Scientist: The target is a response regulator receiver domain-containing protein from Paracoccaceae.

Target sequence: MGTLLEFSTKKVGIMHGVEPTSDMVSALICAQDGFYRTALESILKDRLYFQHIASVETLDQAVDHIAGADGRVNLALFDLDTRGLNNRNAIQALREGFPSMLVVLIASSQSRQAMVGALEAGAHGFLNRDLGVSGFVEALHQIARGQIYVPPYLAYPDT

Starting binder: SNMTLEELIDRWYYLLEVQKRLVGLLVEAHKAGDEERAREVYDQLQEAKAETARVYAEIMRKKRQ

The two are predicted to dock like this:
């Protein structure tokens, strides 16, 4: 039996907000640590070739920038140490308000509870700050192609 | 089989939806404390991601002619 989901295959693609050939041009970084923001800007510019990179310190500033850009922000990176970002409702609201924007969370810990919360909120990835430049670039390439990045620590916490 | 570009794009969207469902199952397994299930679902997610990547590469190849 066909389902309603099957009848909406093209609409499901639109609801994903990702196209196979979509270019990643504009990014937003939300993090309180100035050195970390600078490092992320360099990675996005030099390794991922983003043309427009905005950096802000707070969630309120990030929301204002994203709303003002009117859908032009392709990728938003949020450091979970940012004040106000421990609220999964904020991530859900961003995903609902800007469905074509990729949302990636960054954390300094490997908390499985935090990873679960981010995934439930609809984040496209959860990256540990210790992943390294090459790992970060590789994860963002997957995400840019519509995939969801889940750290192996969620399933394989010990090895 | 030699899929058309449109069929490949439909397949790619389908695989992305499969990934979303597997992530949901992974979350549920973690909440239930079912570590074996979590590993099984995570491995299935990695398989789906690999297939998604293969389909993506074929889409790019067909667009280049």
């Amino acid at each position: 039996m066909g389902t309603l989901l099957e009848f909406s295959t093209k609409k499901v693609g639109i609801m994903h907000g990702v196209e196979p050939t979509s270019d990643m041009v504009s990014a937003l970084i939300c993090a309180q640590d100035g050195f970390y923001r600078t490092a992320l800007e360099s990675i996005l510019k030099d390794r991922l070739y983003f043309q427009h990179i905005a950096s802000v310190e707070t969630l309120d500033q990030a929301v204002d920038h994203i709303a003002g850009a009117d859908g032009r922000v392709n990728l938003a990176l949020f450091d979970l140490d940012t004040r106000g970002l421990n609220n999964r409702n904020a991530i859900q609201a961003l995903r609902e308000g800007f469905p074509s924007m990729l949302v990636v969370l960054i954390a300094s810990s490997q908390s499985r509870q935090a990873m679960v919360g981010a995934l439930e909120a609809g984040a496209h990835g959860f990256l540990n700050r210790d992943l390294g430049v090459s790992g970060f670039v590789e994860a963002l390439h997957q995400i840019a192609r519509g995939q969801i990045y889940v750290p192996p620590y969620l399933a394989y916490p010990d090895t | 089989s030699n899929m058309t570009l449109e069929e490949l794009i439909d397949r790619w969207y389908y695989l992305l939806e499969v990934q979303k469902r597997l992530v949901g199952l992974l979350v549920e397994a973690h909440k239930a404390g079912d570590e074996e299930r979590a590993r099984e679902v995570y491995d299935q997610l990695q398989e789906a991601k690999a297939e998604t990547a293969r389909v993506y590469a074929e889409i790019m190849r067909k667009k280049r002619q």

Colleague: All the structures and outcomes here are model predictions, untested by experiment.

Scientist: The first round pairs Ile9Met with Val23Ile. On the binder's first helix, Ile9 touches target Pro20, and Val23 touches target Leu119 and Ile148. How would you characterise the effect?

Colleague: Predicted binding improves, and this becomes the baseline. Both residues keep their partners, while binder Trp12 gains contact with target Arg145 and Gly146 and a few contacts elsewhere disappear. Isoleucine's extra carbon may fill the hydrophobic patch better, though either mutation could be responsible.

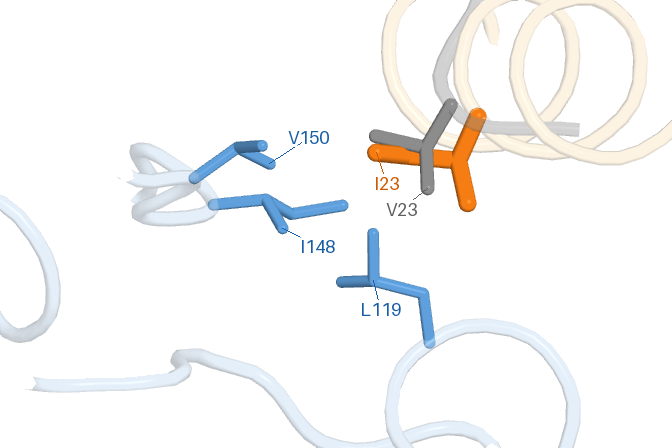
Val23Ile beside target Leu119, Ile148 and Val150, with the old side chain gray, the new one orange and target residues blue. Dashes in these pictures mark polar contacts in a single prediction; some don't hold up in repeat predictions, and the text doesn't count them.

Scientist: Say we introduce Val27Gln and His30Trp. Val27 rests against target Val116 and Glu120, and His30 against Arg112 and Val116. Gain, loss or no real change?

Colleague: A large predicted loss, so both are dropped. Trp30 reaches target Leu154, Ala155 and Pro157 but leaves Val116, and Gln27 leaves Glu120. The salt bridges to target Glu120 and Arg112 also break. A bulky ring and a polar amide together may fit this patch poorly.

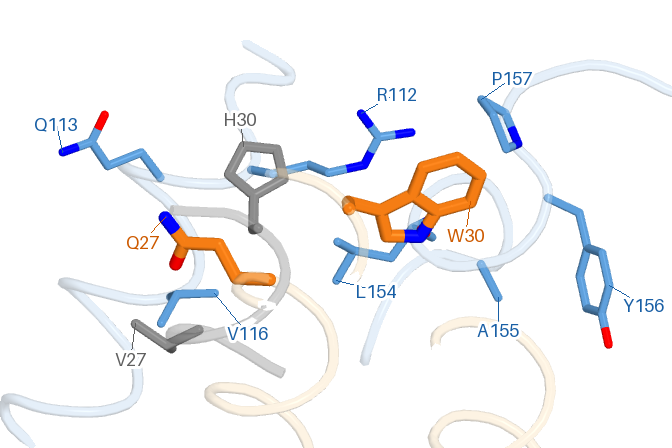
His30Trp and Val27Gln near target Arg112, Val116 and Leu154.

Scientist: Binder Lys31 forms a salt bridge with target Glu120, and Leu45, on the second helix, touches target Val150. Would you expect Lys31Arg with Leu45Tyr to help?

Colleague: No, they should hinder engagement badly, and the baseline stays. Arg31 preserves the bridge. Tyr45 hydrogen-bonds to the target's Ile148 backbone, while binder Lys49 loses its own bond there. I suspect the larger ring displaces a useful interaction.

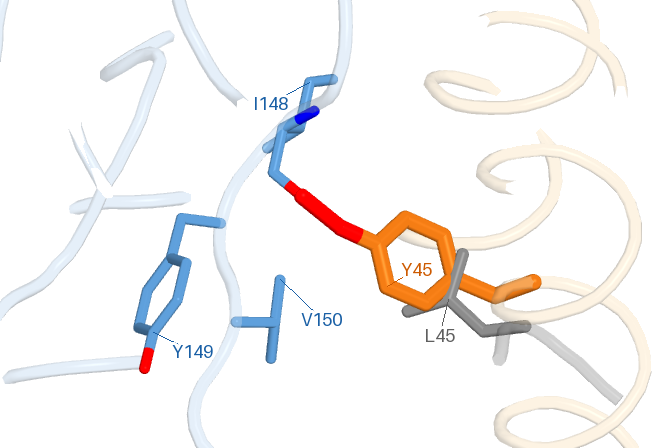
Leu45Tyr beside target Ile148, Tyr149 and Val150.

Scientist: Do Ile23Tyr and Leu45Ile make a better or worse binder? Ile23 sits on target Leu119 and Ile148, and Leu45 on Val150.

Colleague: A worse one in the model, so neither stays. Tyr23 adds a hydrogen bond to the target's Ile148 backbone, but Ile45 loses steady contact and the binder shifts. Both changes of shape could disturb the fit.

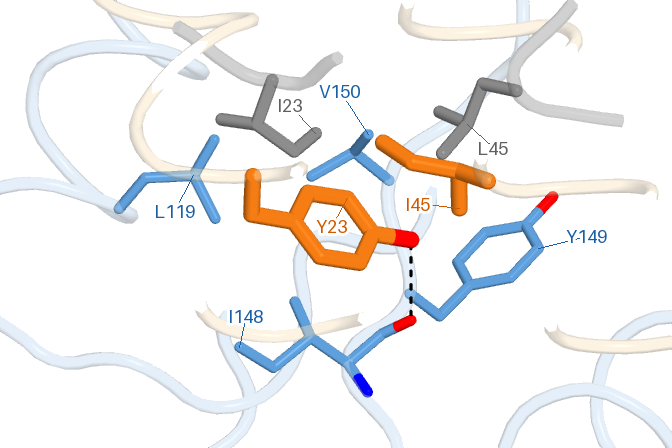
Ile23Tyr and Leu45Ile near target Leu119, Ile148 and Val150.

Scientist: Binder Glu17 only grazes target Met15. Tyr42 bonds to the target's Val150 backbone and lies against Val150, Pro152, Ala155 and Tyr156. Does Glu17Asp with Tyr42Glu compromise binding?

Colleague: Yes, severely, by prediction, and both are discarded. Asp17 has no steady partner, Glu42 retains only target Tyr156, and the binder moves. Replacing a broad ring with a charge on this largely nonpolar surface is the likelier cause.

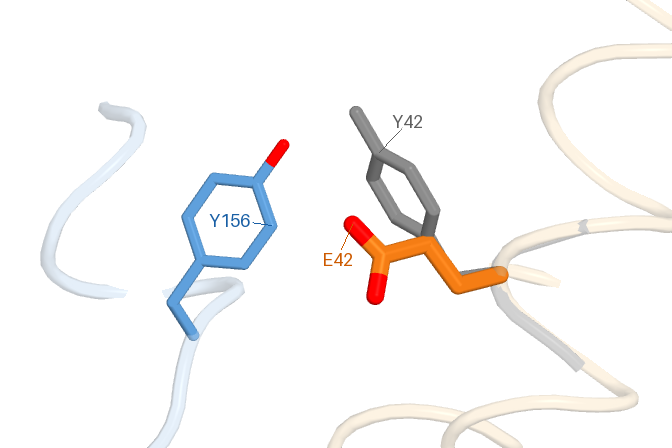
Tyr42Glu beside target Tyr156, with the old binder laid onto the new pose.

Scientist: What is the effect of Lys20Arg alone? Binder Lys20 just brushes target Ile148.

Colleague: Computed binding improves, and Arg20 joins the baseline. It lies against target Gly122 and Ile148 and hydrogen-bonds to the backbones of Gly122 and Ala123. Its guanidinium group offers several hydrogen-bond donors, which apparently outweigh the nearby positive charge of target Arg95.

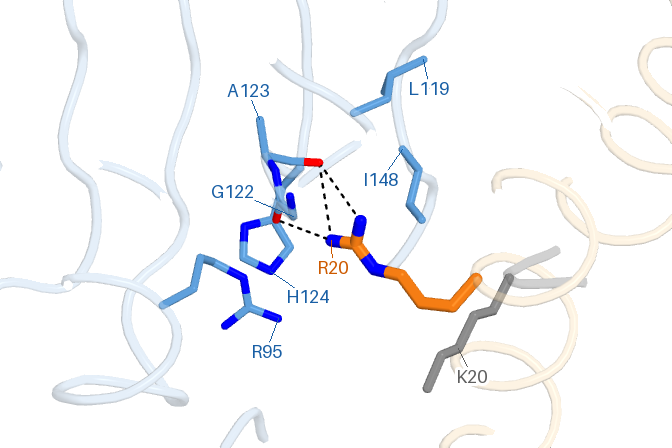
Lys20Arg among target Arg95, Gly122, Ala123 and Ile148.

Scientist: Suppose we make Tyr14Glu and Arg39Phe. Tyr14 touches target Phe7, and Arg39 touches Ala155 and Tyr156. Gain or loss?

Colleague: A large modelled loss, so we keep neither. Glu14 has no steady contact, Phe39 keeps only target Tyr156, and binder Arg20 loses both backbone bonds. Giving up the aromatic contact with Phe7 may matter, but the pair doesn't isolate it.

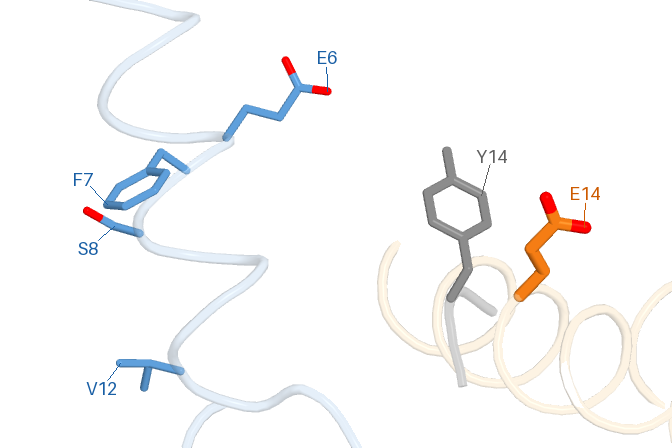
Tyr14Glu near target Glu6, Phe7 and Ser8.

Scientist: Would Leu16Lys and His30Tyr help? Binder Leu16 contacts target His16 and Gly146, while His30 contacts target Arg112, Val116 and Leu154.

Colleague: Yes, they should help, and both enter the baseline. Lys16 stays on target Gly146 and bonds to the Val18 backbone. Tyr30 keeps all three partners, although binder Glu35 loses its bridge to Arg112. Tyrosine may cover this patch more fully than histidine while staying on Val116, which tryptophan left. The credit belongs to the pair.

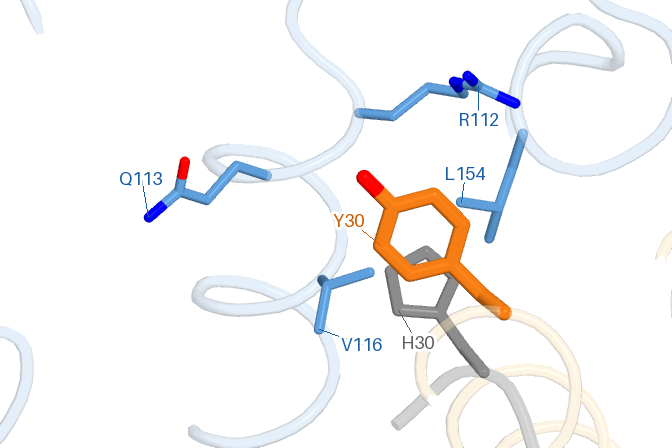
His30Tyr against target Arg112, Val116 and Leu154.

Scientist: Binder Ile23 now touches target Leu119, Ile148 and Val150, and Arg39 touches Tyr156. Better or worse with Ile23Phe and Arg39Ile?

Colleague: Far worse in the prediction, so the baseline holds. Phe23 adds target Leu154 and Ile39 adds Ala155, yet binder Tyr42 and Asp43 lose their hydrogen bonds to target Val150 and Tyr156. A ring at 23 may be too bulky, which would also fit the tyrosine result, though both came with a second mutation.

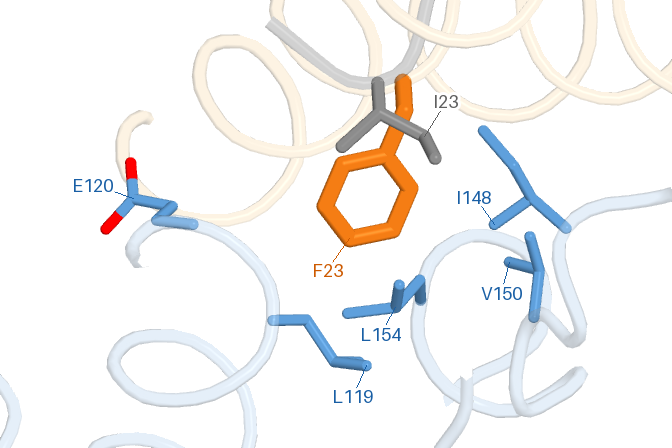
Ile23Phe among target Leu119, Ile148, Val150 and Leu154.

Scientist: Does Arg39Ala by itself compromise binding, given that Arg39 leans on target Tyr156?

Colleague: No, it roughly matches the baseline in the model, and we keep arginine. Ala39 still touches Tyr156, so the long charged side chain seems dispensable. Binder Lys16 also loses its bond to target Val18 without evident cost.

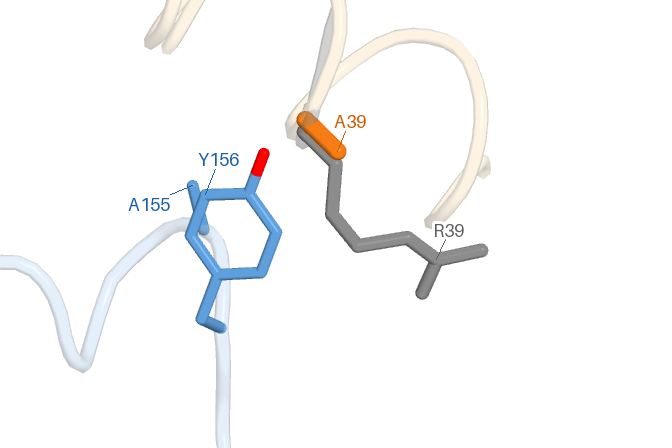
Arg39Ala beside target Ala155 and Tyr156.

Scientist: Characterise Trp12Leu with Lys63Tyr. Trp12 spans target Val18, Glu19, Pro20, Arg145 and Gly146, bonding to the Arg145 backbone. Lys63 bonds to the target's Pro20 backbone.

Colleague: Predicted binding suffers greatly, and both are dropped. Leu12 retains only target Val18, while Tyr63 turns to target Thr3, Leu4 and Phe7. Leucine lacks the indole's breadth and its hydrogen-bond donor, so it probably cannot bridge the two stretches of target, although Tyr63 may contribute to the loss.

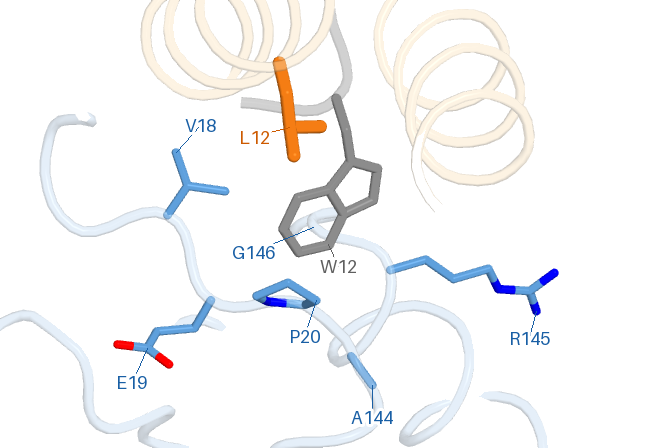
Trp12Leu near target Val18, Pro20, Arg145 and Gly146.

Scientist: Say we put in Leu26Asp, where the binder's leucine rests on target Leu154. Gain, loss or neither?

Colleague: A large computed loss, so leucine stays. Asp26 scarcely reaches target Leu154 and Ala155, the binder shifts, and its Tyr30 leaves target Val116. A carboxylate is costly to strip of water, and this hydrophobic spot probably offers nothing in return.

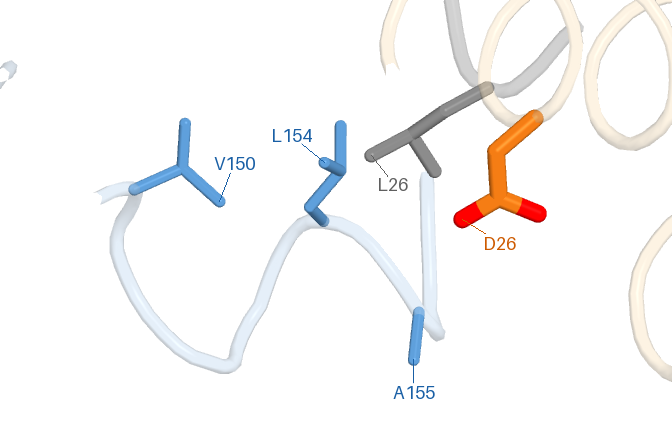
Leu26Asp near target Val150, Leu154 and Ala155.

Scientist: Would you expect Tyr13Leu and Arg20Leu to help? Tyr13 touches target Val18, and Arg20 contacts Gly122, Ala123 and Ile148, close to Arg95.

Colleague: No, they should hinder engagement, and neither is kept. Leu13 hardly reaches target Val18, and Leu20 keeps only Ile148. The repulsion from Arg95 goes, but so do both backbone bonds. That fits arginine's earlier benefit, though the smaller residue at 13 may also cost something.

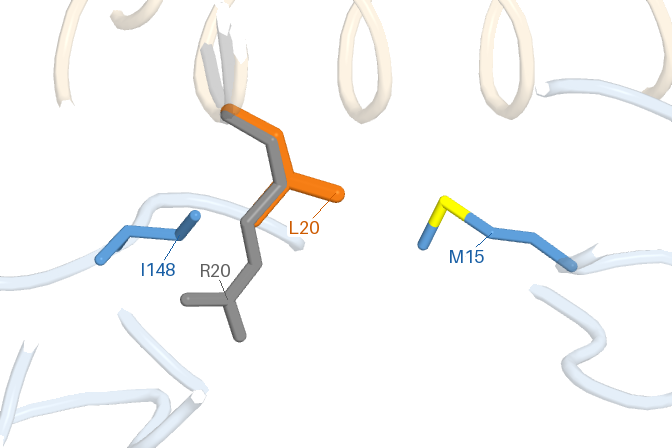
Arg20Leu near target Met15 and Ile148, with the old binder laid onto the new pose.

Scientist: Do Lys31His and Arg39Lys give a better or worse binder? Lys31 has its salt bridge to target Glu120, and Arg39 its contact with Tyr156.

Colleague: Neither; predicted binding stays comparable, and the baseline is unchanged. His31 hydrogen-bonds to Glu120, and Lys39 still touches Tyr156. A polar partner for Glu120 may suffice without a full charge.

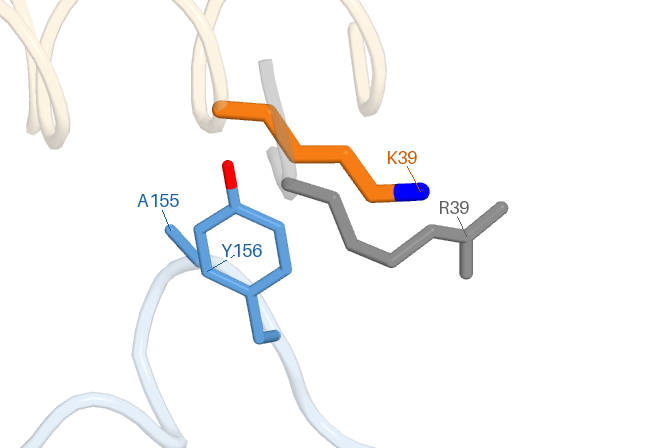
Arg39Lys beside target Ala155 and Tyr156.

Scientist: Binder Glu6 has no steady target contact. Tyr42 covers target Val150, Pro151, Pro152, Ala155 and Tyr156 and bonds to the Val150 backbone. Does Glu6Asn with Tyr42Arg compromise binding?

Colleague: Yes, heavily in the model, so both go. Asn6 also makes no steady contact, Arg42 holds only target Tyr156, and the binder is displaced. Since glutamate behaved similarly, this surface seems to want a ring rather than a charge of either sign.

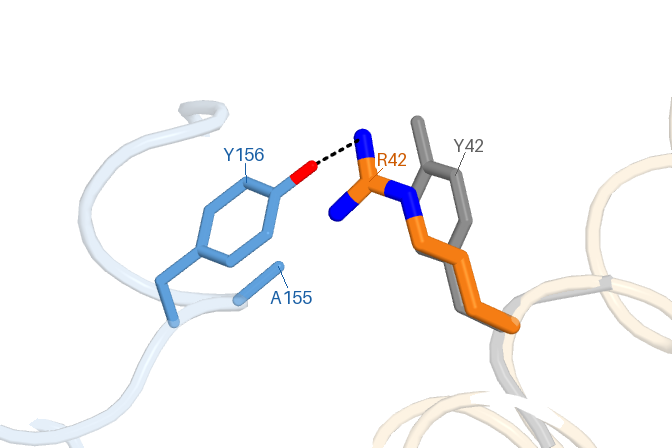
Tyr42Arg near target Ala155 and Tyr156, with the old binder laid onto the new pose.

Scientist: What effect do Tyr42Met and Lys49Asn have? Tyr42 has those same partners, and Lys49 lies against target Gln147, bonding to it and to the Ile148 backbone.

Colleague: Modelled binding suffers, and the baseline stands. Asn49 preserves the lysine's contacts. Met42 keeps target Val150, Ala155 and Tyr156 but loses both prolines and the hydrogen bond, and the binder shifts. A flexible nonpolar chain appears to replace only part of what tyrosine provides.

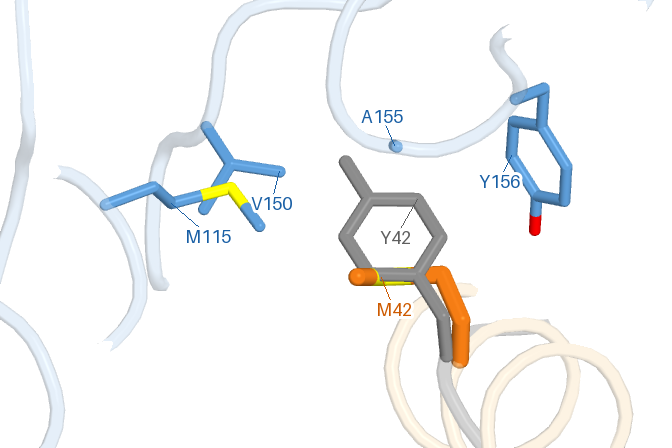
Tyr42Met near target Val150, Ala155 and Tyr156, with the old binder laid onto the new pose.

Scientist: Say we make Leu26Val, at the contact with target Leu154. Gain, loss or no real change?

Colleague: No real change is predicted, and leucine stays. Val26 still touches Leu154. Set beside aspartate, this suggests that nonpolar character matters more here than exact size.

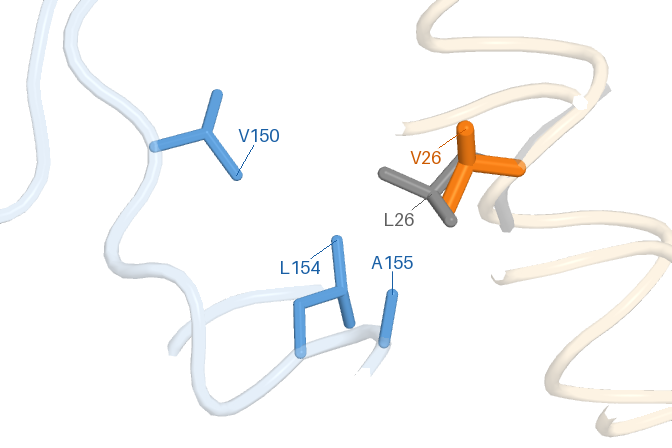
Leu26Val near target Val150, Leu154 and Ala155.

Scientist: Which design comes out best overall?

Colleague: The one carrying Ile9Met, Leu16Lys, Lys20Arg, Val23Ile and His30Tyr. It is predicted to bind far better than the start, with a confidently modelled interface.

Final binder: SNMTLEELMDRWYYLKEVQRRLIGLLVEAYKAGDEERAREVYDQLQEAKAETARVYAEIMRKKRQ

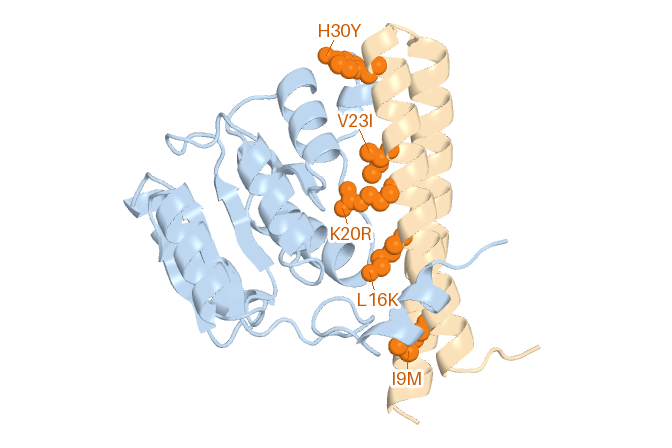
The final complex, with the target pale blue, the binder pale orange and side chains that differ from the start as orange spheres.

Scientist: So what does this target want from a binder?

Colleague: The predictions favor two broad aromatic anchors that also bond to the target's backbone: binder Trp12, between target Val18 to Pro20 and Arg145 to Gly146, and binder Tyr42, over the stretch from target Val150 to Tyr156. They favor aliphatic residues on the target's hydrophobic face, with isoleucine at 23, leucine or valine at 26, valine at 27 and leucine at 45.

Around that core, arginine at binder position 20 reaches the target's Gly122 and Ala123 backbones, and Lys16 with Tyr30 is favored as a pair. Position 31 accepts lysine or histidine opposite target Glu120, and 39 tolerates alanine or lysine.

The models argue against aspartate at 26 and, with less certainty because those mutations came in pairs, against charges at 42, shrinking either anchor, or putting rings at 23 and 45. Extra contacts from a bigger side chain are no guarantee of better predicted binding, especially when neighbouring hydrogen bonds are lost.